Designing an antibody against a mycobacterial ESAT-6-like protein

The target, an ESAT-6-like protein from Mycobacterium: MAYELAMKLEAMATAAHVLTNQADELKDELDSIARQWRELSSTWTGVAASAYQPPWQEWYSGAATAAAILEEHSQLLMRSVDLMLDHENTAAKAFEALYRKGPAV

The starting antibody Fv, numbered sequentially along each chain: VH: QVQLQQPGTDLVKPGASVKLSCKASGYTLTYQVFHWVKQRPGQGLEWIGNIYADDDETNQNEKFKNKATLTVDKSSSTAYMHLSSLTSEDSAVYYCAIQKNLALYWGQGTTLTVSS VL: DIVMTQSQKFMSTSVGDRVSVTCKASQNVLFLLAWYQQKPGQSPKALIYSASNRASGVPDRFTGSGSGTDFTLTISDVQSEDLTEYFCEQSFSTPRTFGGGTKLEIK

Modelled complex:
């Protein structure tokens, strides 16, 4: 039981860490791309520049949303870890209290 | 990147109550968990409790069950800790923190001084 | 409550050295241990999560190891800014508990 719970918790935490790290990397890359776009667009004018702005903005918004979703899923997994730990600790404390008191009513 | 803003200091009289605030700004998430930690000068850290922003569920250290009450305002992304019946033992730095990867990412802390 | 013990309250070291800070839990906490750095007048900063993972922005010279009850934070090639205080924390059981801290000082 304790070994299997530890394996499950470690797997869930590992998956959550991977999701968080991937979201962070995506956000860093998006920040870099956004900086490069601002440098480029500050000197780029005309019809071609104006036509490119809306597709770029839509792509950036979608990518940022993906990063947010990854991080939210990581937090959901971590909350599951927290709840599993809280449940196990609550049950252990309740059993210990009953065992120490002897026969309970 | 989430930033936590806490008032730097607060001075209160014994027997009074205080409500400490912790405002999260920048990128925030639906499932944020706010933690509160007490640090007295030159002493260790004591975990007070946490609160889940999505459903207001709390977990609290038994030592603080009758001292601290945790709440969160989702619309402003602000967590609150209400401390009651203040004594000199409550003089400390109070940190709030956001949980990420099971670790804590801390605000700057509020230095609470309880004196006559 | 789980007691987290950092047996060395002070450790002397020199820039460029390798130093290891230890933390012992009073019971098995699995991998659920974090390390924090706290400089004077500042809040703690996360260094290591889940025993061995570096937090974002933390230099490679910080490594965490151990599981169960015995944990180690190792700082290779100590820098002058590393001469400050380090705390461990367990998140296996409520309440979360912290070690008493280990302060690294210049020799």

All structures and binding outcomes here are computed predictions, and none has been measured.

1. Q: In the starting design, heavy D54 in CDR-H2 forms a salt bridge with target R79, and light L30 in CDR-L1 packs against target A6. What does heavy D54→E/light L30→V do? A: Predicted binding is far weaker, and the variant has no reliable modelled pose. Both substitutions keep their chemical class but alter reach, so spacing may matter at one site or both. The start remains the current lead.

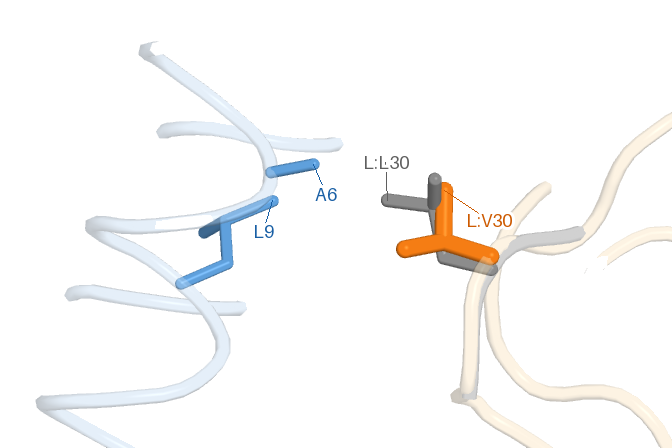
Light L30→V beside target A6 and L9, with the old side chain gray, the new one orange and target residues blue. Throughout, dashed lines are the polar contacts of just the one model drawn; the discussion ignores those that don't recur across predictions.

2. Q: Heavy Q32 in CDR-H1 grazes target Q75. Light F92 in CDR-L3 lies against target L85 and makes a backbone hydrogen bond to target N89. How does heavy Q32→Y/light F92→L fare? A: Predicted binding is about the same, and neither substitution is kept. Heavy Y32 hydrogen-bonds to target E71 and packs on Q75, while light L92 only brushes L85 and loses the bond to N89. A gain on one chain may offset a loss on the other.

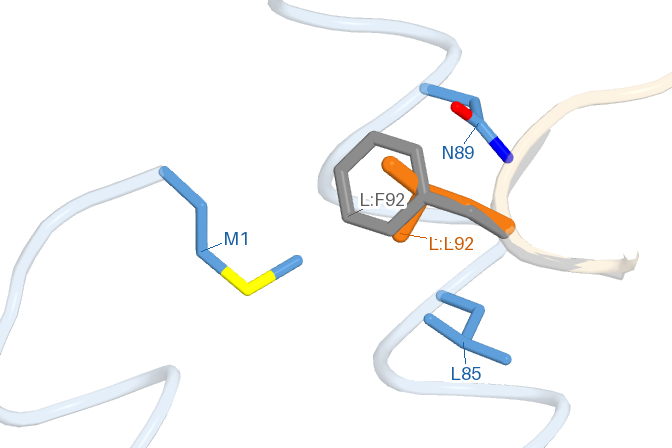
Light F92→L with target M1, L85 and N89.

3. Q: Light S50 in CDR-L2 sits against target H17 and hydrogen-bonds to it. What follows from light S50→K? A: This substitution is predicted to impair binding severely and is dropped. No dependable pose emerges to show why. Plausibly, a long, charged lysine cannot be accommodated where a small serine fits close to the histidine.

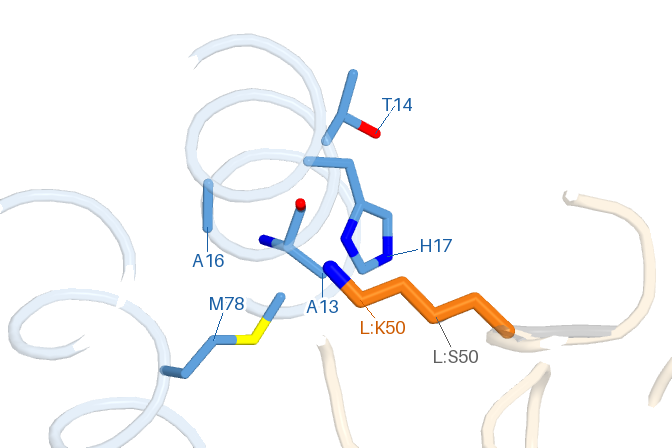
Light S50→K laid onto the earlier design's pose, with target A13, T14, A16, H17 and M78.

4. Q: Light L30 touches target A6, and light S50 bonds to target H17. What about light L30→H/light S50→T? A: Binding is predicted to be much weaker, with no trustworthy pose, so the current lead stands. Histidine is more polar than leucine, and threonine adds a methyl group to serine. Either could disturb a close fit, but their effects cannot be separated.

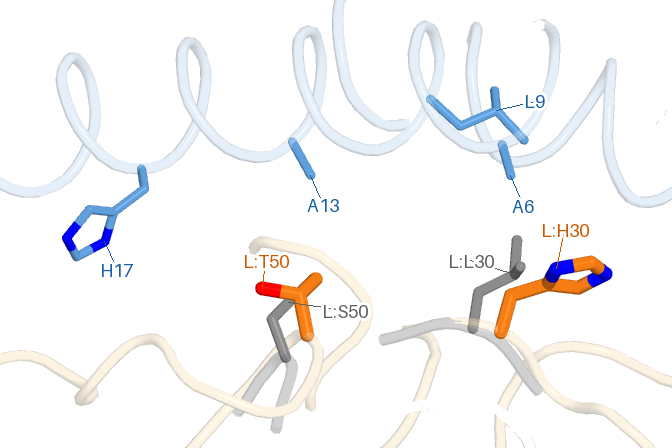
Light L30→H/light S50→T with target A6, L9, A13 and H17.

5. Q: Heavy Y27 in CDR-H1 rests on target A68, and light L32 in CDR-L1 on target L85. What is the effect of heavy Y27→R/light L32→E? A: The pair is predicted to impair binding greatly and is discarded. The model cannot place this variant with confidence. Both substitutions put a charge against a nonpolar target residue, where the cost of shedding water would probably go unpaid.

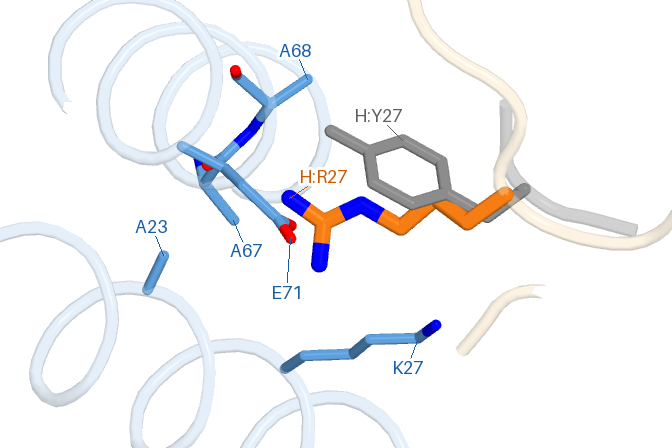
Heavy Y27→R laid onto the earlier design's pose, with target A23, K27, A67, A68 and E71.

6. Q: In CDR-L1, light F31 covers target L9, E10 and A13, while light L32 meets target L85. How does light F31→E/light L32→R compare with the current lead? A: Predicted binding is weaker, the pose is uncertain, and the pair is set aside. Losing two hydrophobic side chains on a mostly nonpolar patch is a likely cause, and light E31 might also repel target E10. Either charge at light 32 has now accompanied a setback, though never as a lone substitution.

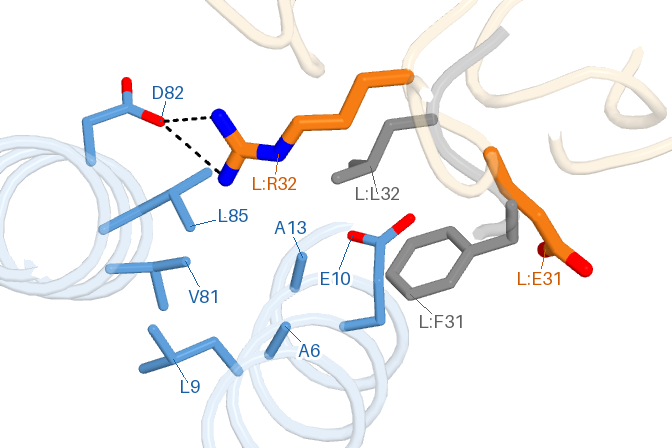
Light F31→E/light L32→R with target A6, L9, E10, A13, V81, D82 and L85.

7. Q: Heavy K100 in CDR-H3 packs against target T20 and forms a salt bridge with target D24. What does heavy K100→R do? A: Predicted binding is essentially unchanged, so lysine stays. Arginine bridges to both D24 and E71 on the target, but also lies near the positive target K27. That repulsion, or the lost packing on T20, may cancel the benefit.

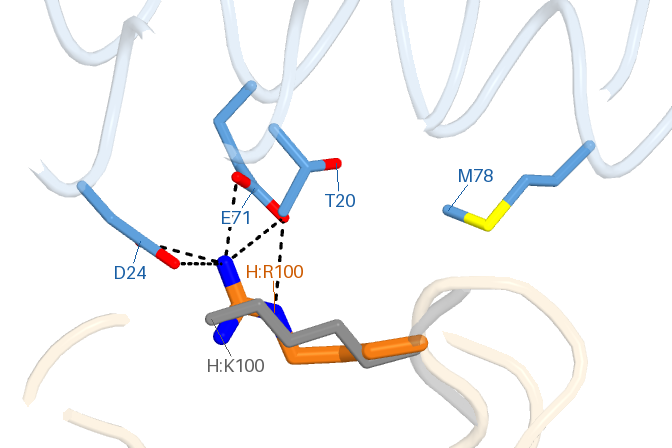
Heavy K100→R with target T20, D24, E71 and M78.

8. Q: Light S56 in CDR-L2 has no stable contact with the target. What happens with light S56→Y? A: It is predicted to improve binding, and the variant becomes the current lead. Tyrosine packs along target D24, E25 and D28 and hydrogen-bonds to D28. Nearby, heavy N101 trades its contacts with target H17 for packing on target M78, and light N53 settles against H17. The ring probably helps by covering helix surface that serine cannot reach, while its hydroxyl suits the acidic surroundings.

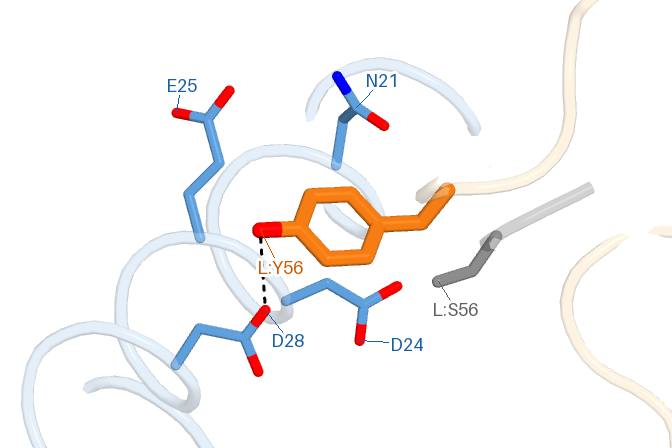
Light S56→Y with target N21, D24, E25 and D28.

9. Q: Heavy K100 now pairs with target D24 and lies near target K27, while light N53 in CDR-L2 touches target H17. How does heavy K100→R/light N53→Y fare? A: Predicted binding is stronger, and both substitutions enter the current lead. Heavy R100 forms salt bridges with target D24 and E71. Light Y53 packs on target T14 and H17 and hydrogen-bonds to T14. Since arginine alone made little difference in round 7, the tyrosine's broader contact may matter more, but it is not tested alone and the background has changed.

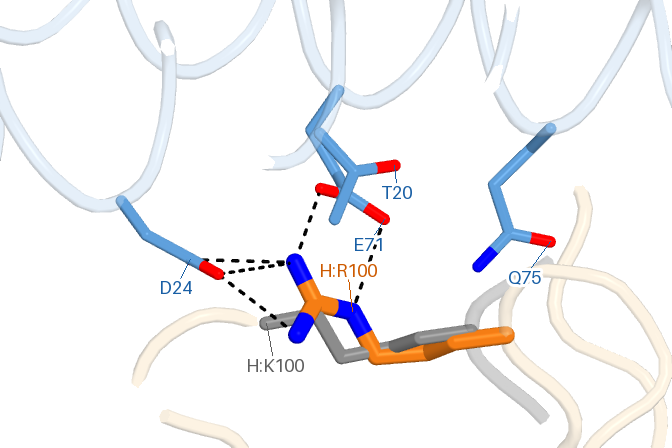
Heavy K100→R with target T20, D24, E71 and Q75.

10. Q: Neither heavy E57 in CDR-H2 nor light T94 in CDR-L3 touches the target consistently. What comes of heavy E57→K/light T94→K? A: Together they are predicted to improve binding, and both are carried forward. Light K94 forms salt bridges with target D82 and D86, and heavy L102 gains packing on D82. Heavy K57 makes no steady contact. The new bridges offer the most direct explanation, although a less negative CDR-H2 could also suit this acidic target.

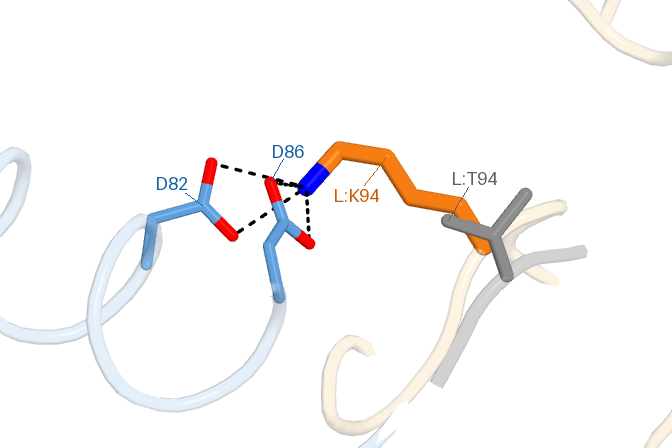
Light T94→K with target D82 and D86.

11. Q: Heavy D54 is salt-bridged to target R79, and heavy R100 to target D24 and E71, with target K27 close by. What does heavy D54→W/heavy R100→K do? A: Binding is predicted to weaken, so the current lead is retained. Tryptophan packs against R79 but cannot pair with its charge. Lysine keeps the D24 bridge and stays near K27, but merely packs against E71. Because lysine and arginine performed alike in round 7, losing the aspartate is the likelier cost, though this pair does not establish it.

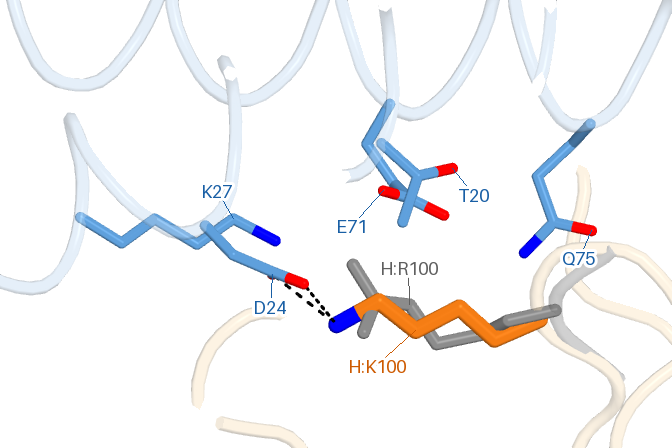
Heavy R100→K with target T20, D24, K27, E71 and Q75.

12. Q: Light Y49, a framework residue just before CDR-L2, both packs on and hydrogen-bonds to target H17 in the current lead. What is the result of light Y49→I? A: The substitution is predicted to impair binding and is not adopted. Isoleucine still touches H17 but has no group to bond with it. Heavy N101 picks up a hydrogen bond to H17 and packing on both H17 and target M78, which apparently does not compensate for the tyrosine.

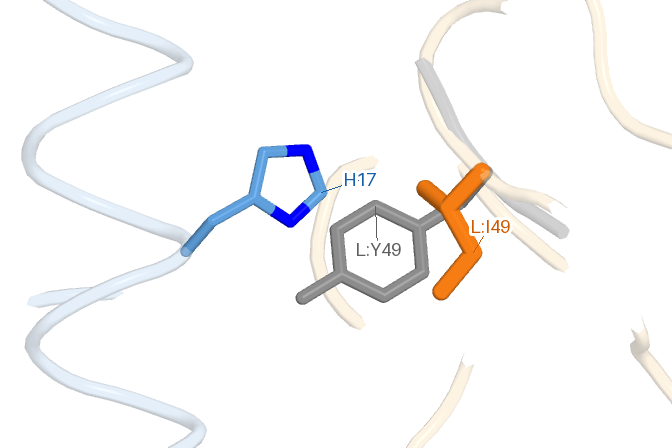
Light Y49→I with target H17.

13. Q: Light Y56 lies along target D24, E25 and D28, bonding to D28, and light K94 bridges target D82 and D86. How does light Y56→S/light K94→R compare? A: Predicted binding falls, and the current lead holds. Serine only skims D24, and arginine bridges to D86 alone. Heavy Q99 gains a hydrogen bond to D82, but heavy L102 loses its packing there, and light Y53 no longer packs on target T14. Undoing round 8 probably accounts for some of the decline, leaving the arginine's share unknown.

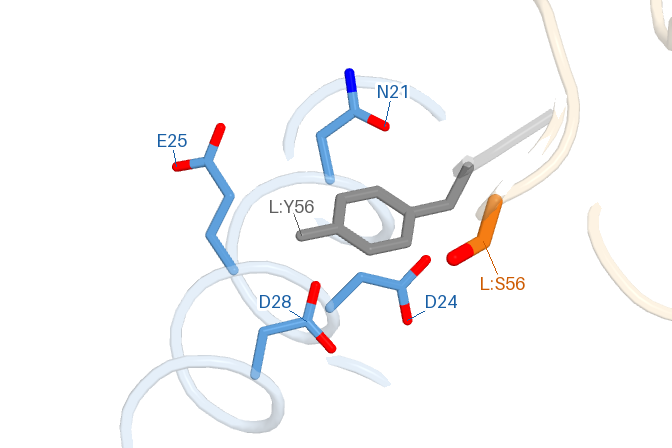
Light Y56→S with target N21, D24, E25 and D28.

14. Q: Light Y56 covers the same three acidic target residues, and light S91 in CDR-L3 lightly touches target D82 and L85. What about light Y56→R/light S91→I? A: Predicted binding is weaker, and neither is kept. Arginine forms salt bridges with target D24 and D28 but gives up packing on E25, while isoleucine only grazes L85. Contacts shift on the heavy chain too: among other changes, heavy L29 and T30 lose their hold on target E72, and heavy N101 gains a hydrogen bond to target H17. Exposed salt bridges may be worth less than the ring's packing, or the bulkier isoleucine may nudge the antibody out of position.

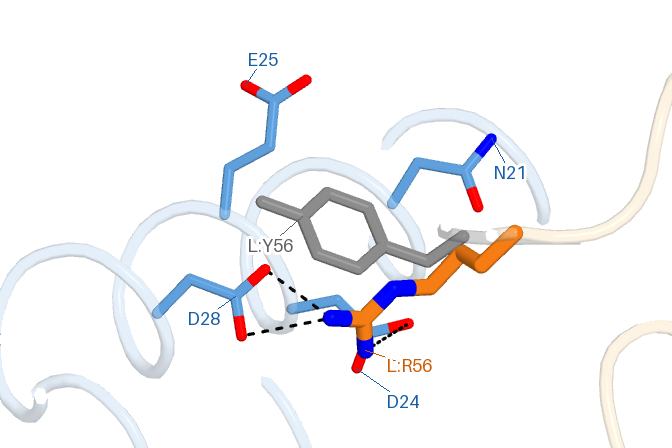
Light Y56→R with target N21, D24, E25 and D28.

15. Q: Light Y49 meets target H17 with both packing and a hydrogen bond. What does light Y49→M do? A: Methionine is predicted to impair binding, so tyrosine stays. It packs on H17 without the bond, while light S50 and heavy N101 gain contacts with that histidine. As isoleucine also falls short, hydrophobic contact alone seems insufficient. The missing feature could be the hydroxyl, the flat ring or both.

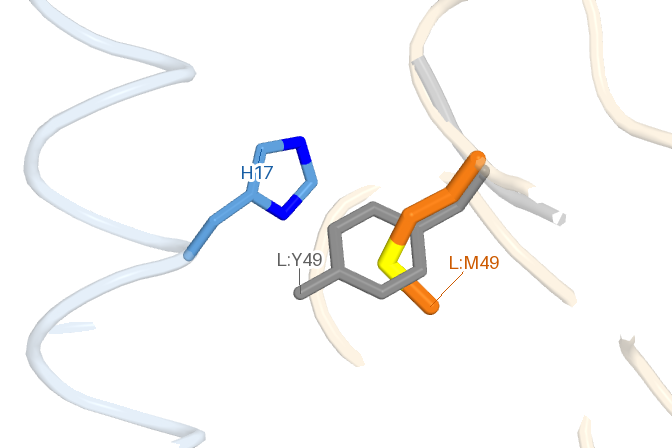
Light Y49→M with target H17.

16. Q: Heavy T30 in CDR-H1 makes a backbone hydrogen bond to target E72. How does heavy T30→Q fare? A: Predicted binding hardly moves, and the current lead is unchanged. Glutamine makes only glancing contact with E72, and the bond is gone, suggesting that this interaction contributes little.

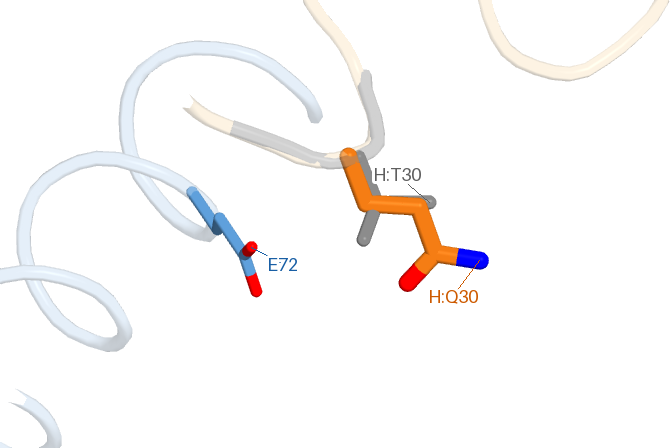
Heavy T30→Q with target E72.

The best design is the one from round 10, carrying heavy E57→K/heavy K100→R/light N53→Y/light S56→Y/light T94→K. Its predicted binding is far stronger than that of the start, and its modelled interface is moderately confident.

Its sequence: VH: QVQLQQPGTDLVKPGASVKLSCKASGYTLTYQVFHWVKQRPGQGLEWIGNIYADDDKTNQNEKFKNKATLTVDKSSSTAYMHLSSLTSEDSAVYYCAIQRNLALYWGQGTTLTVSS VL: DIVMTQSQKFMSTSVGDRVSVTCKASQNVLFLLAWYQQKPGQSPKALIYSASYRAYGVPDRFTGSGSGTDFTLTISDVQSEDLTEYFCEQSFSKPRTFGGGTKLEIK

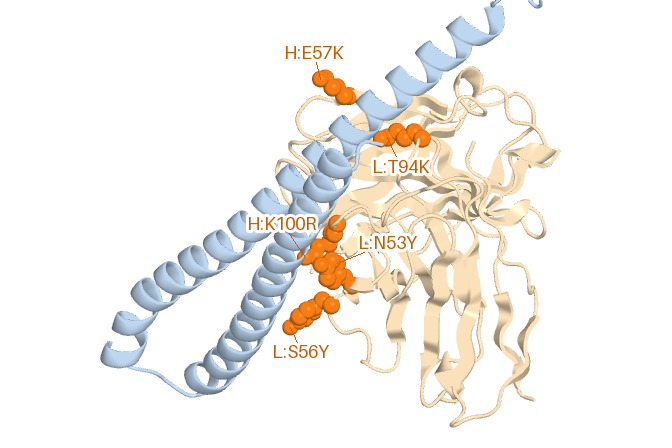
The whole final complex, with the target pale blue, the binder pale orange and side chains that differ from the start as orange spheres.

For this target, the predictions favor tyrosines in and beside CDR-L2 that both pack and hydrogen-bond along one helix: light Y49 at target H17, light Y53 at target T14 and H17, and light Y56 at target D24, E25 and D28. Single substitutions support Y49 and Y56, while the evidence for Y53 comes from a pair.

They also favor matched charges, with light K94 facing target D82 and D86, and heavy D54 and D55 facing target R79. Heavy 100 pairs with target D24 as lysine or arginine, with no clear preference in isolation. Hydrophobic side chains appear to suit the nonpolar patches, with light L30 and F31 over target A6, L9 and A13, and light L32 on target L85, though these positions were only changed in pairs.

The clearest things to avoid are lysine at light 50 and aliphatic replacements for light Y49. Paired substitutions also caution against altering light L30 or heavy D54, and against charges at light 31, light 32 or heavy 27. An added salt bridge does not by itself ensure stronger predicted binding. The predicted gains come in rounds that extend the interface from positions with little or no contact while keeping its hydrophobic contacts intact.